Substitutions in a minibinder against a MerR family regulator

The target was a bacterial MerR family transcriptional regulator: MNMKAFSGLVGLSSHTLRYYEKIGLLKNIHRNSSGHREYTNKDLIWIGFVKRLKDTAMPLDEILQYAKLRELGAGSLLERQHLLEQHQQNLKKHIDEQQKHMAALEEKIDLYKNGKVS

The starting design was a minibinder of 92 residues: SKERERTLVERTQTLLEEMVDIKAEAVEVERLIAAAGPDELAELKGKRKVLPILFAEDIAQVRQNLVELERFPPTGELQRAIASHKAQLAAA

Backbone model:
């Protein structure tokens, strides 16, 4: 699909997609005989994955490291797994912290509900 | 050909509109850097560095397209399109 169609489908501007190419987040984008970018289903799946990593607050430099390793194919499977496992641990720590904050908030709300707040 | 001419006119207009969008995002990037936390700042600084490069690439492509467009037989419609593109480029 062309850049206009891909941009609309992924919800990213054309200059954001070009920015991703410049920093190495999008690699090996095919060009047709007219020199225009031609995006594939593989590119769509990859961008969806990048957006999910960003949604979990993965640092950009770690996402770029993953993208670089991904280019190596099967030879980097363990390294890519390790990066995601490290990020998962950081995300789990953040989730645990937020759950503690929610529990504290629930206790405070219960005090109001039971008339124990002055 | 007529199809090549029309495609080039449309592509040039798309580039000019992208240049406006890049400038708008560059302004927004500067605003966000002022308020950004560490996780956001690296990407924002990356955009700060790259957006001017993309803008310069669009300028160069618009200029190249204009040179090619001036080689087509001059019609009233084409000359108005070229004049419009040049005015937009000058304002960029």
């Amino acid at each position: 699909m062309n850049m206009k169609a891909f941009s609309g489908l992924v919800g990213l501007s054309s200059h954001t997609l070009r920015y991703y190419e410049k920093i190495g987040l999008l690699k090996n984008i095919h060009r047709n005989s007219s020199g225009h970018r031609e995006y594939t289903n593989k590119d769509l799946i990859w961008i969806g994955f990048v957006k999910r990593l960003k949604d979990t607050a993965m640092p950009l430099d770690e996402i770029l490291q993953y993208a670089k390793l991904r280019e190596l194919g099967a030879g980097s499977l363990l390294e890519r797994q390790h990066l995601l496992e490290q990020h998962q641990q950081n995300l789990k720590k953040h989730i645990d912290e937020q759950q503690k904050h929610m529990a504290a908030l629930e206790e405070k709300i219960d005090l109001y509900k039971n008339g124990k707040v002055s | 050909s007529k199809e090549r001419e029309r495609t080039l006119v449309e592509r040039t207009q798309t580039l000019l509109e992208e240049m406006v969008d890049i400038k708008a995002e560059a302004v927004e990037v500067e605003r966000l850097i002022a308020a950004a936390g560490p996780d956001e700042l690296a990407e924002l600084k990356g955009k700060r560095k790259v957006l001017p490069i993309l803008f310069a690439e669009d300028i160069a492509q618009v200029r190249q397209n204009l040179v090619e467009l001036e080689r087509f037989p001059p019609t009233g419609e084409l000359q108005r399109a070229i004049a419009s593109h040049k005015a937009q480029l000058a304002a960029a």

The site centred on a helical stretch of the target that presented the rings of H15 and Y19 beside the positive charges of R18 and K22. From the binder's first helix, E18 formed a salt bridge with target R18, I22 and E25 lay against target H15, and R11 reached target H36 in a nearby loop. The binder's second helix met the site from E43 to D58.

All structures and outcomes described here were computed, and none was measured in an experiment. Each mutant was made from and compared with the reference, meaning the best design up to that point.

With E18R+L51K+L54I, predicted affinity fell sharply, and the mutant could not be placed reliably on the target. Binder E18 had paired with target R18, so an arginine there probably brought like charges together. Binder L54 had rested against target H15, R18, Y19 and K22, whereas L51 had only grazed H15. The loss could not be assigned to any one substitution.

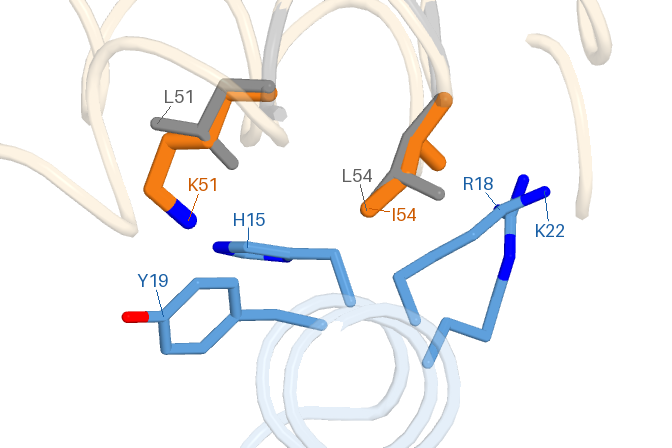
L54I and L51K are laid onto the reference pose near target H15, R18, Y19 and K22, with old side chains gray, new ones orange and target residues blue. These views use one predicted model apiece and draw its polar contacts as dashes; the text goes by what most predictions agree on, which may be fewer bonds.

The mutant E10D+G46K+A60V was a better predicted binder and became the reference. Binder G46, lacking a side chain, had scarcely reached target Y19, but the lysine lay against target I23 and L60, presumably through its long hydrocarbon stem. Binder positions 10 and 60 made no lasting contact before or after. Elsewhere, binder R11 lost its packing against target H36, and binder E43 its backbone hydrogen bond to target Y19. The contacts pointed to G46K, although no mutant isolated it.

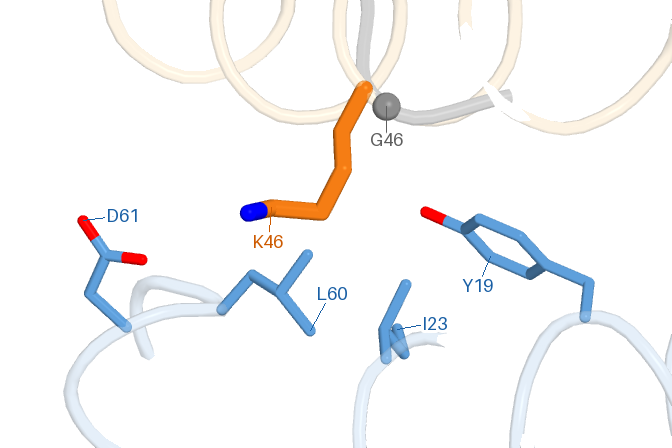
G46K is shown with target Y19, I23, L60 and D61.

I53E+D58Y+I59T made a much poorer predicted binder, with no dependable binding position. The tyrosine removed the charge through which binder D58 had paired with target R18, a plausible cost. Binder I53 had only brushed target K22, and I59 had made no regular contact, though a polar replacement might have disturbed the binder's own packing.

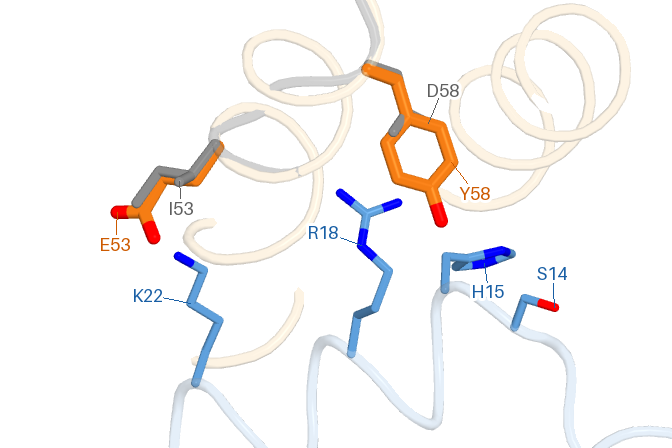
D58Y and I53E are overlaid on the reference pose beside target S14, H15, R18 and K22.

I53E alone left predicted affinity about the same and was not kept. Like the isoleucine, the glutamate hardly met target K22, despite its opposite charge. The preceding loss therefore seemed to require D58Y, I59T or some combination of the substitutions.

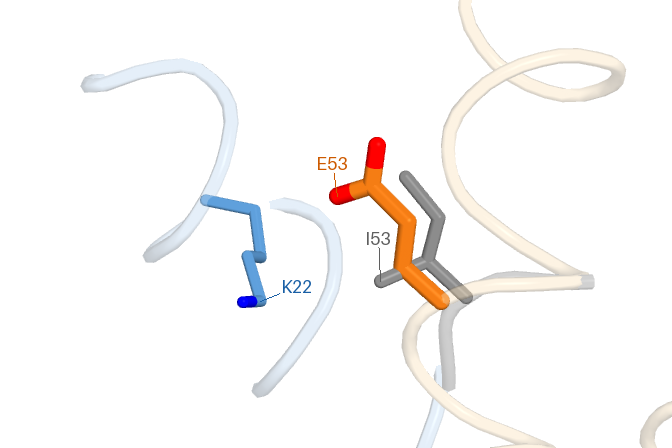
I53E is shown beside target K22.

Predicted affinity dropped steeply with E43M+K47R+L54Q, and no convincing complex emerged. In the reference, binder E43 formed a salt bridge with target K54, and binder K47 lay against target Y19. Methionine could not keep that bridge, while glutamine put a polar amide where binder L54 had offered a nonpolar surface. Any of these substitutions could have contributed.

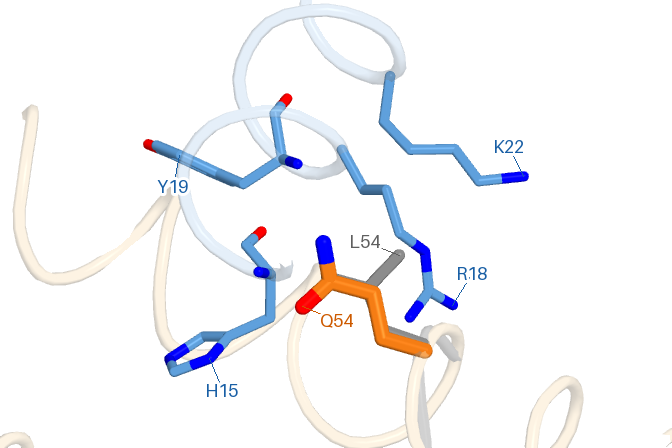
L54Q is superimposed on the reference pose among target H15, R18, Y19 and K22.

The single substitution E57R gave a far poorer predicted binder. Binder E57 had formed salt bridges with target R18 and K22, and the mutant's position on the target was uncertain. Reversing the charge most likely turned attraction to this basic patch into repulsion.

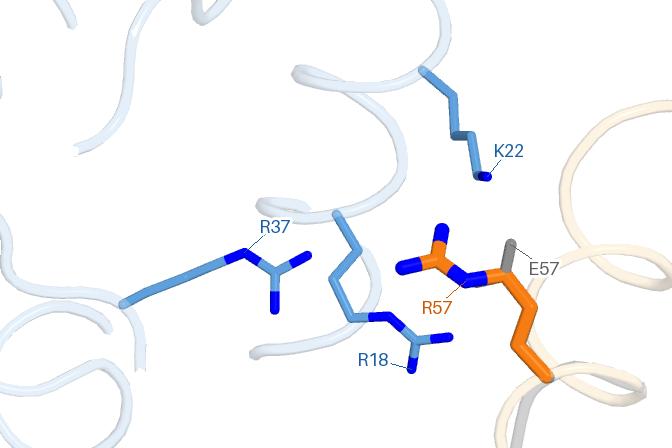
E57R is laid onto the reference pose near target R18, K22 and R37.

With E43A, predicted affinity fell. The alanine still touched target L60, but the salt bridge to target K54 was gone, and binder K46 lost its own contact with L60. This suggested that the carboxylate of E43 supplied something that a small nonpolar contact could not replace.

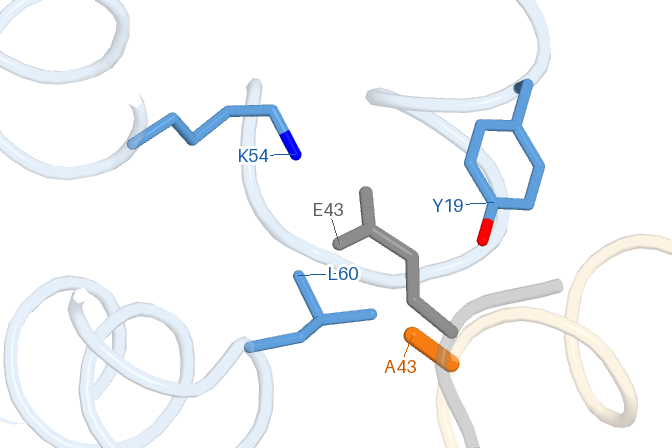
E43A is shown with target Y19, K54 and L60.

L54V lowered predicted affinity greatly, leaving no trustworthy model of the complex. Valine is hydrophobic like leucine, but it is shorter, branches next to the backbone and is less suited to a helix. It probably could not fill the space that binder L54 occupied among target H15, R18, Y19 and K22. The earlier mutants containing L54I and L54Q were consistent with a need for leucine's shape, although both carried other substitutions.

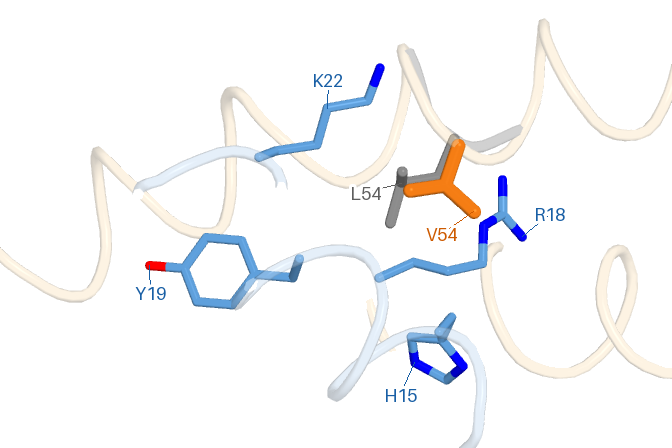
L54V is overlaid on the reference pose among target H15, R18, Y19 and K22.

With K47I, predicted affinity rose sharply, and this mutant became the reference. Binder K47 had lain against target Y19, whereas the isoleucine contacted both H15 and Y19. A compact nonpolar side chain probably suited these rings better than a flexible, charged one. The binder also shifted on the target. Its R11 and T14 gained hydrogen bonds to the backbone of target S33 and S34, respectively, while its E18 and I22 lost contact with target H15. The gain may thus have reflected the new arrangement as well as the local packing.

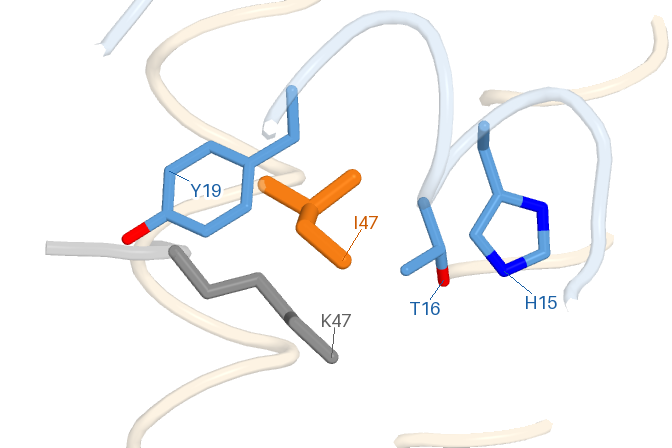
K47I is shown with target H15, T16 and Y19.

Repeated in this background, I53E again made little difference to predicted affinity and was set aside. Even after the shift, either side chain at binder position 53 only skimmed target K22.

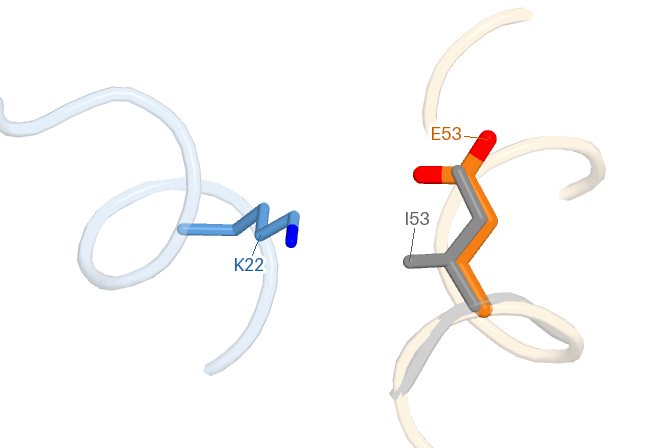
I53E is drawn next to target K22.

The E43P mutant was a much poorer predicted binder and had no well-defined place on the target. Binder E43 had rested against target Y19 while bridging to target K54. Proline removed the charge and, lacking a backbone amide hydrogen, may also have distorted the second helix. That could explain a heavier loss than with alanine, although the two were tested against different references.

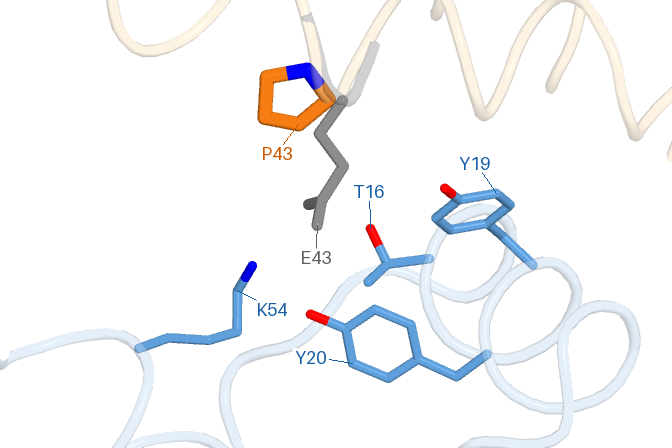
E43P is superimposed on the reference pose near target T16, Y19, Y20 and K54.

Predicted affinity held about level with D58Y, which was not carried forward. The tyrosine formed a hydrogen bond with target R37. Binder E18 gained a salt bridge to target R31 and binder I47 a contact with target T16, while binder T14 lost its hydrogen bond to target H36. In this reference, binder D58 no longer had a persistent partner, so there was perhaps little to lose. When I53E+D58Y+I59T was made, it had still been paired with target R18.

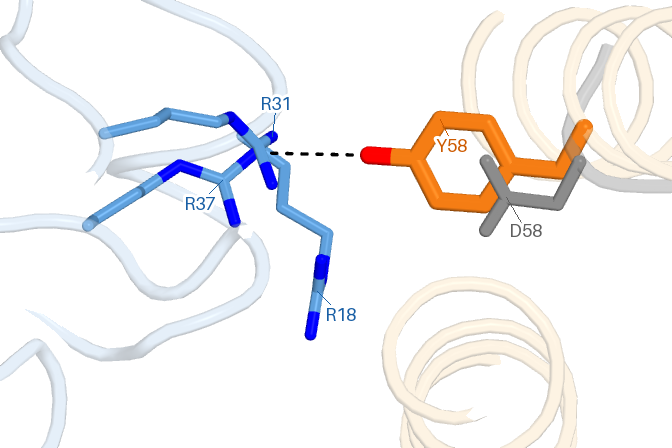
D58Y is shown with target R18, R31 and R37.

V29D+E43Y+L51Y caused a large fall in predicted affinity, and the complex could not be modelled with confidence. Binder V29 and L51 had both lain against target H15. Placing a charge at one and a bulky ring at the other may have spoiled that packing, while E43Y removed the acidic partner of target K54. These effects were not separated.

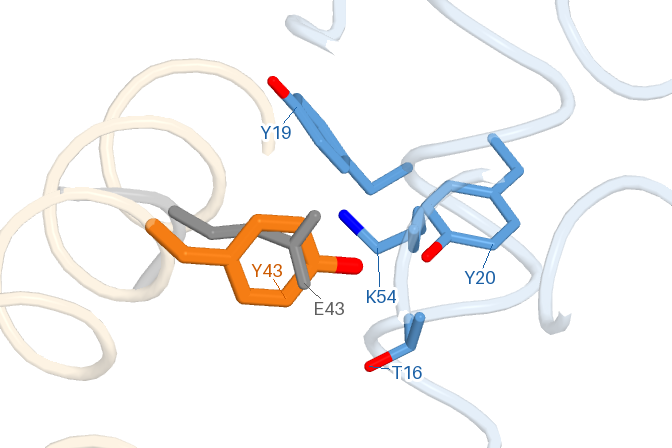
E43Y is laid onto the reference pose near target T16, Y19, Y20 and K54.

P52V was neither a better nor a poorer predicted binder, and the reference stood. Neither residue at binder position 52 engaged the target steadily. Binder L54 lost its contact with target K22, and the contacts did not explain why this carried no evident cost.

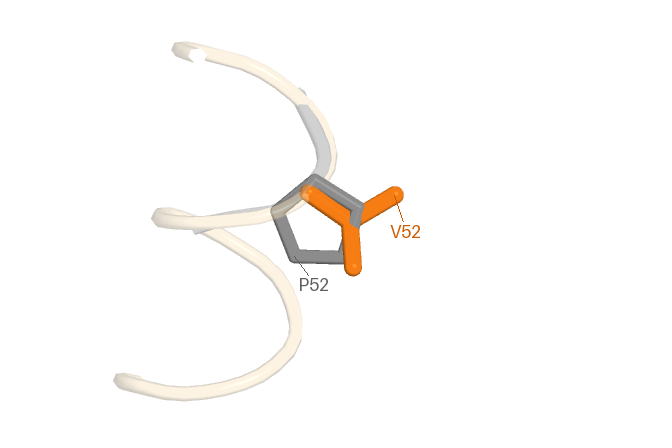
P52V is shown with no target residue close enough to be drawn.

For E18R+E25W+L54M, predicted affinity fell a long way, and no reliable binding arrangement was found. In the reference, binder E18 formed salt bridges with target R18 and R37, and binder E25 paired with target R18 and hydrogen-bonded to target S14. The mutant removed both acids, added positive charge and bulk, and replaced the leucine lying against target R18 and K22. The combined disruption around target R18 was a likely cause.

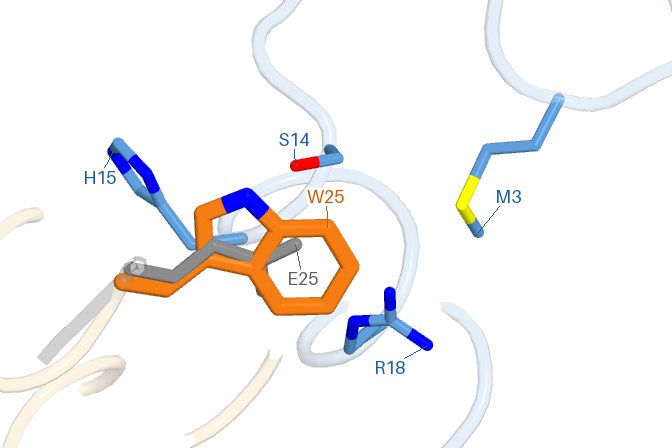
E25W is overlaid on the reference pose near target M3, S14, H15 and R18.

A26S left predicted affinity essentially unchanged and was not retained. Binder position 26 made no sustained contact as alanine or serine, so the added hydroxyl apparently found no partner on the target.

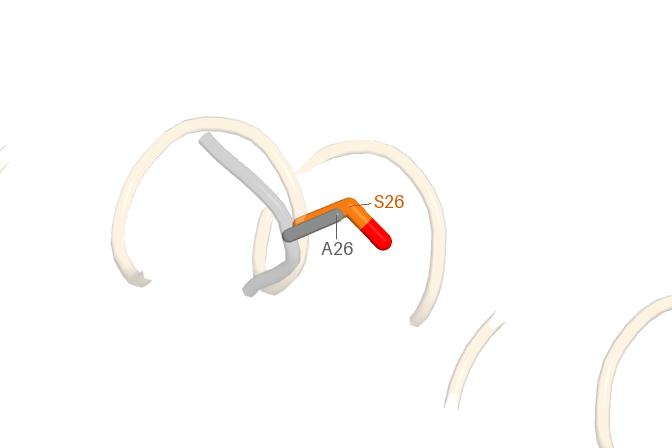
A26S is shown without target residues, none being near enough to draw.

The best design overall carried E10D+G46K+K47I+A60V and was a far better predicted binder than the starting design, with a confidently modelled interface. Its sequence was: SKERERTLVDRTQTLLEEMVDIKAEAVEVERLIAAAGPDELAELKKIRKVLPILFAEDIVQVRQNLVELERFPPTGELQRAIASHKAQLAAA

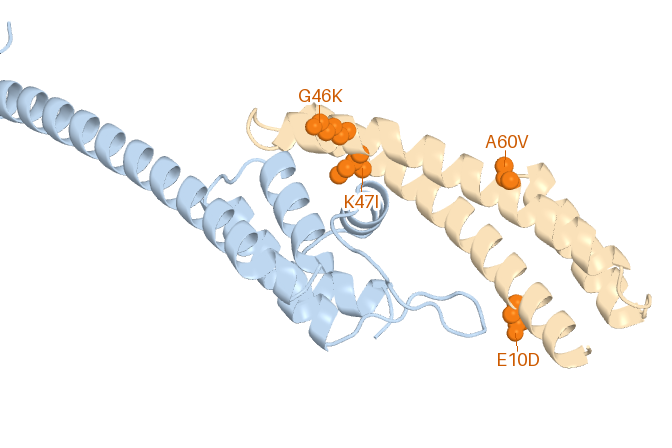
The whole final complex is shown with the target pale blue, the binder pale orange and the side chains that differ from the start as orange spheres.

Taken together, the predictions favored a nonpolar centre flanked by acids. Binder V29, I47, V50 and L51, together with K46, covered target H15 and Y19, and binder L54 lay against target R18 and K22. Single substitutions gave the clearest support to isoleucine over lysine at position 47 and leucine over valine at position 54. They also supported glutamate at binder positions 43 and 57, facing target K54 and K22, respectively. Binder E18 and E25 supplied further acids around target R18, though they were changed only in combination, and binder D10, R11 and T14 met the target loop from S33 to H36.

The predictions disfavored a positive charge at binder position 57, alanine or proline at 43, and a shorter side chain at 54. Single substitutions at binder positions 26, 52 and 53, and at 58 once it had lost its partner, offered no clear benefit. The favored binder kept its glutamates opposite the target's basic residues and fitted hydrophobic side chains of the appropriate shape against target H15 and Y19.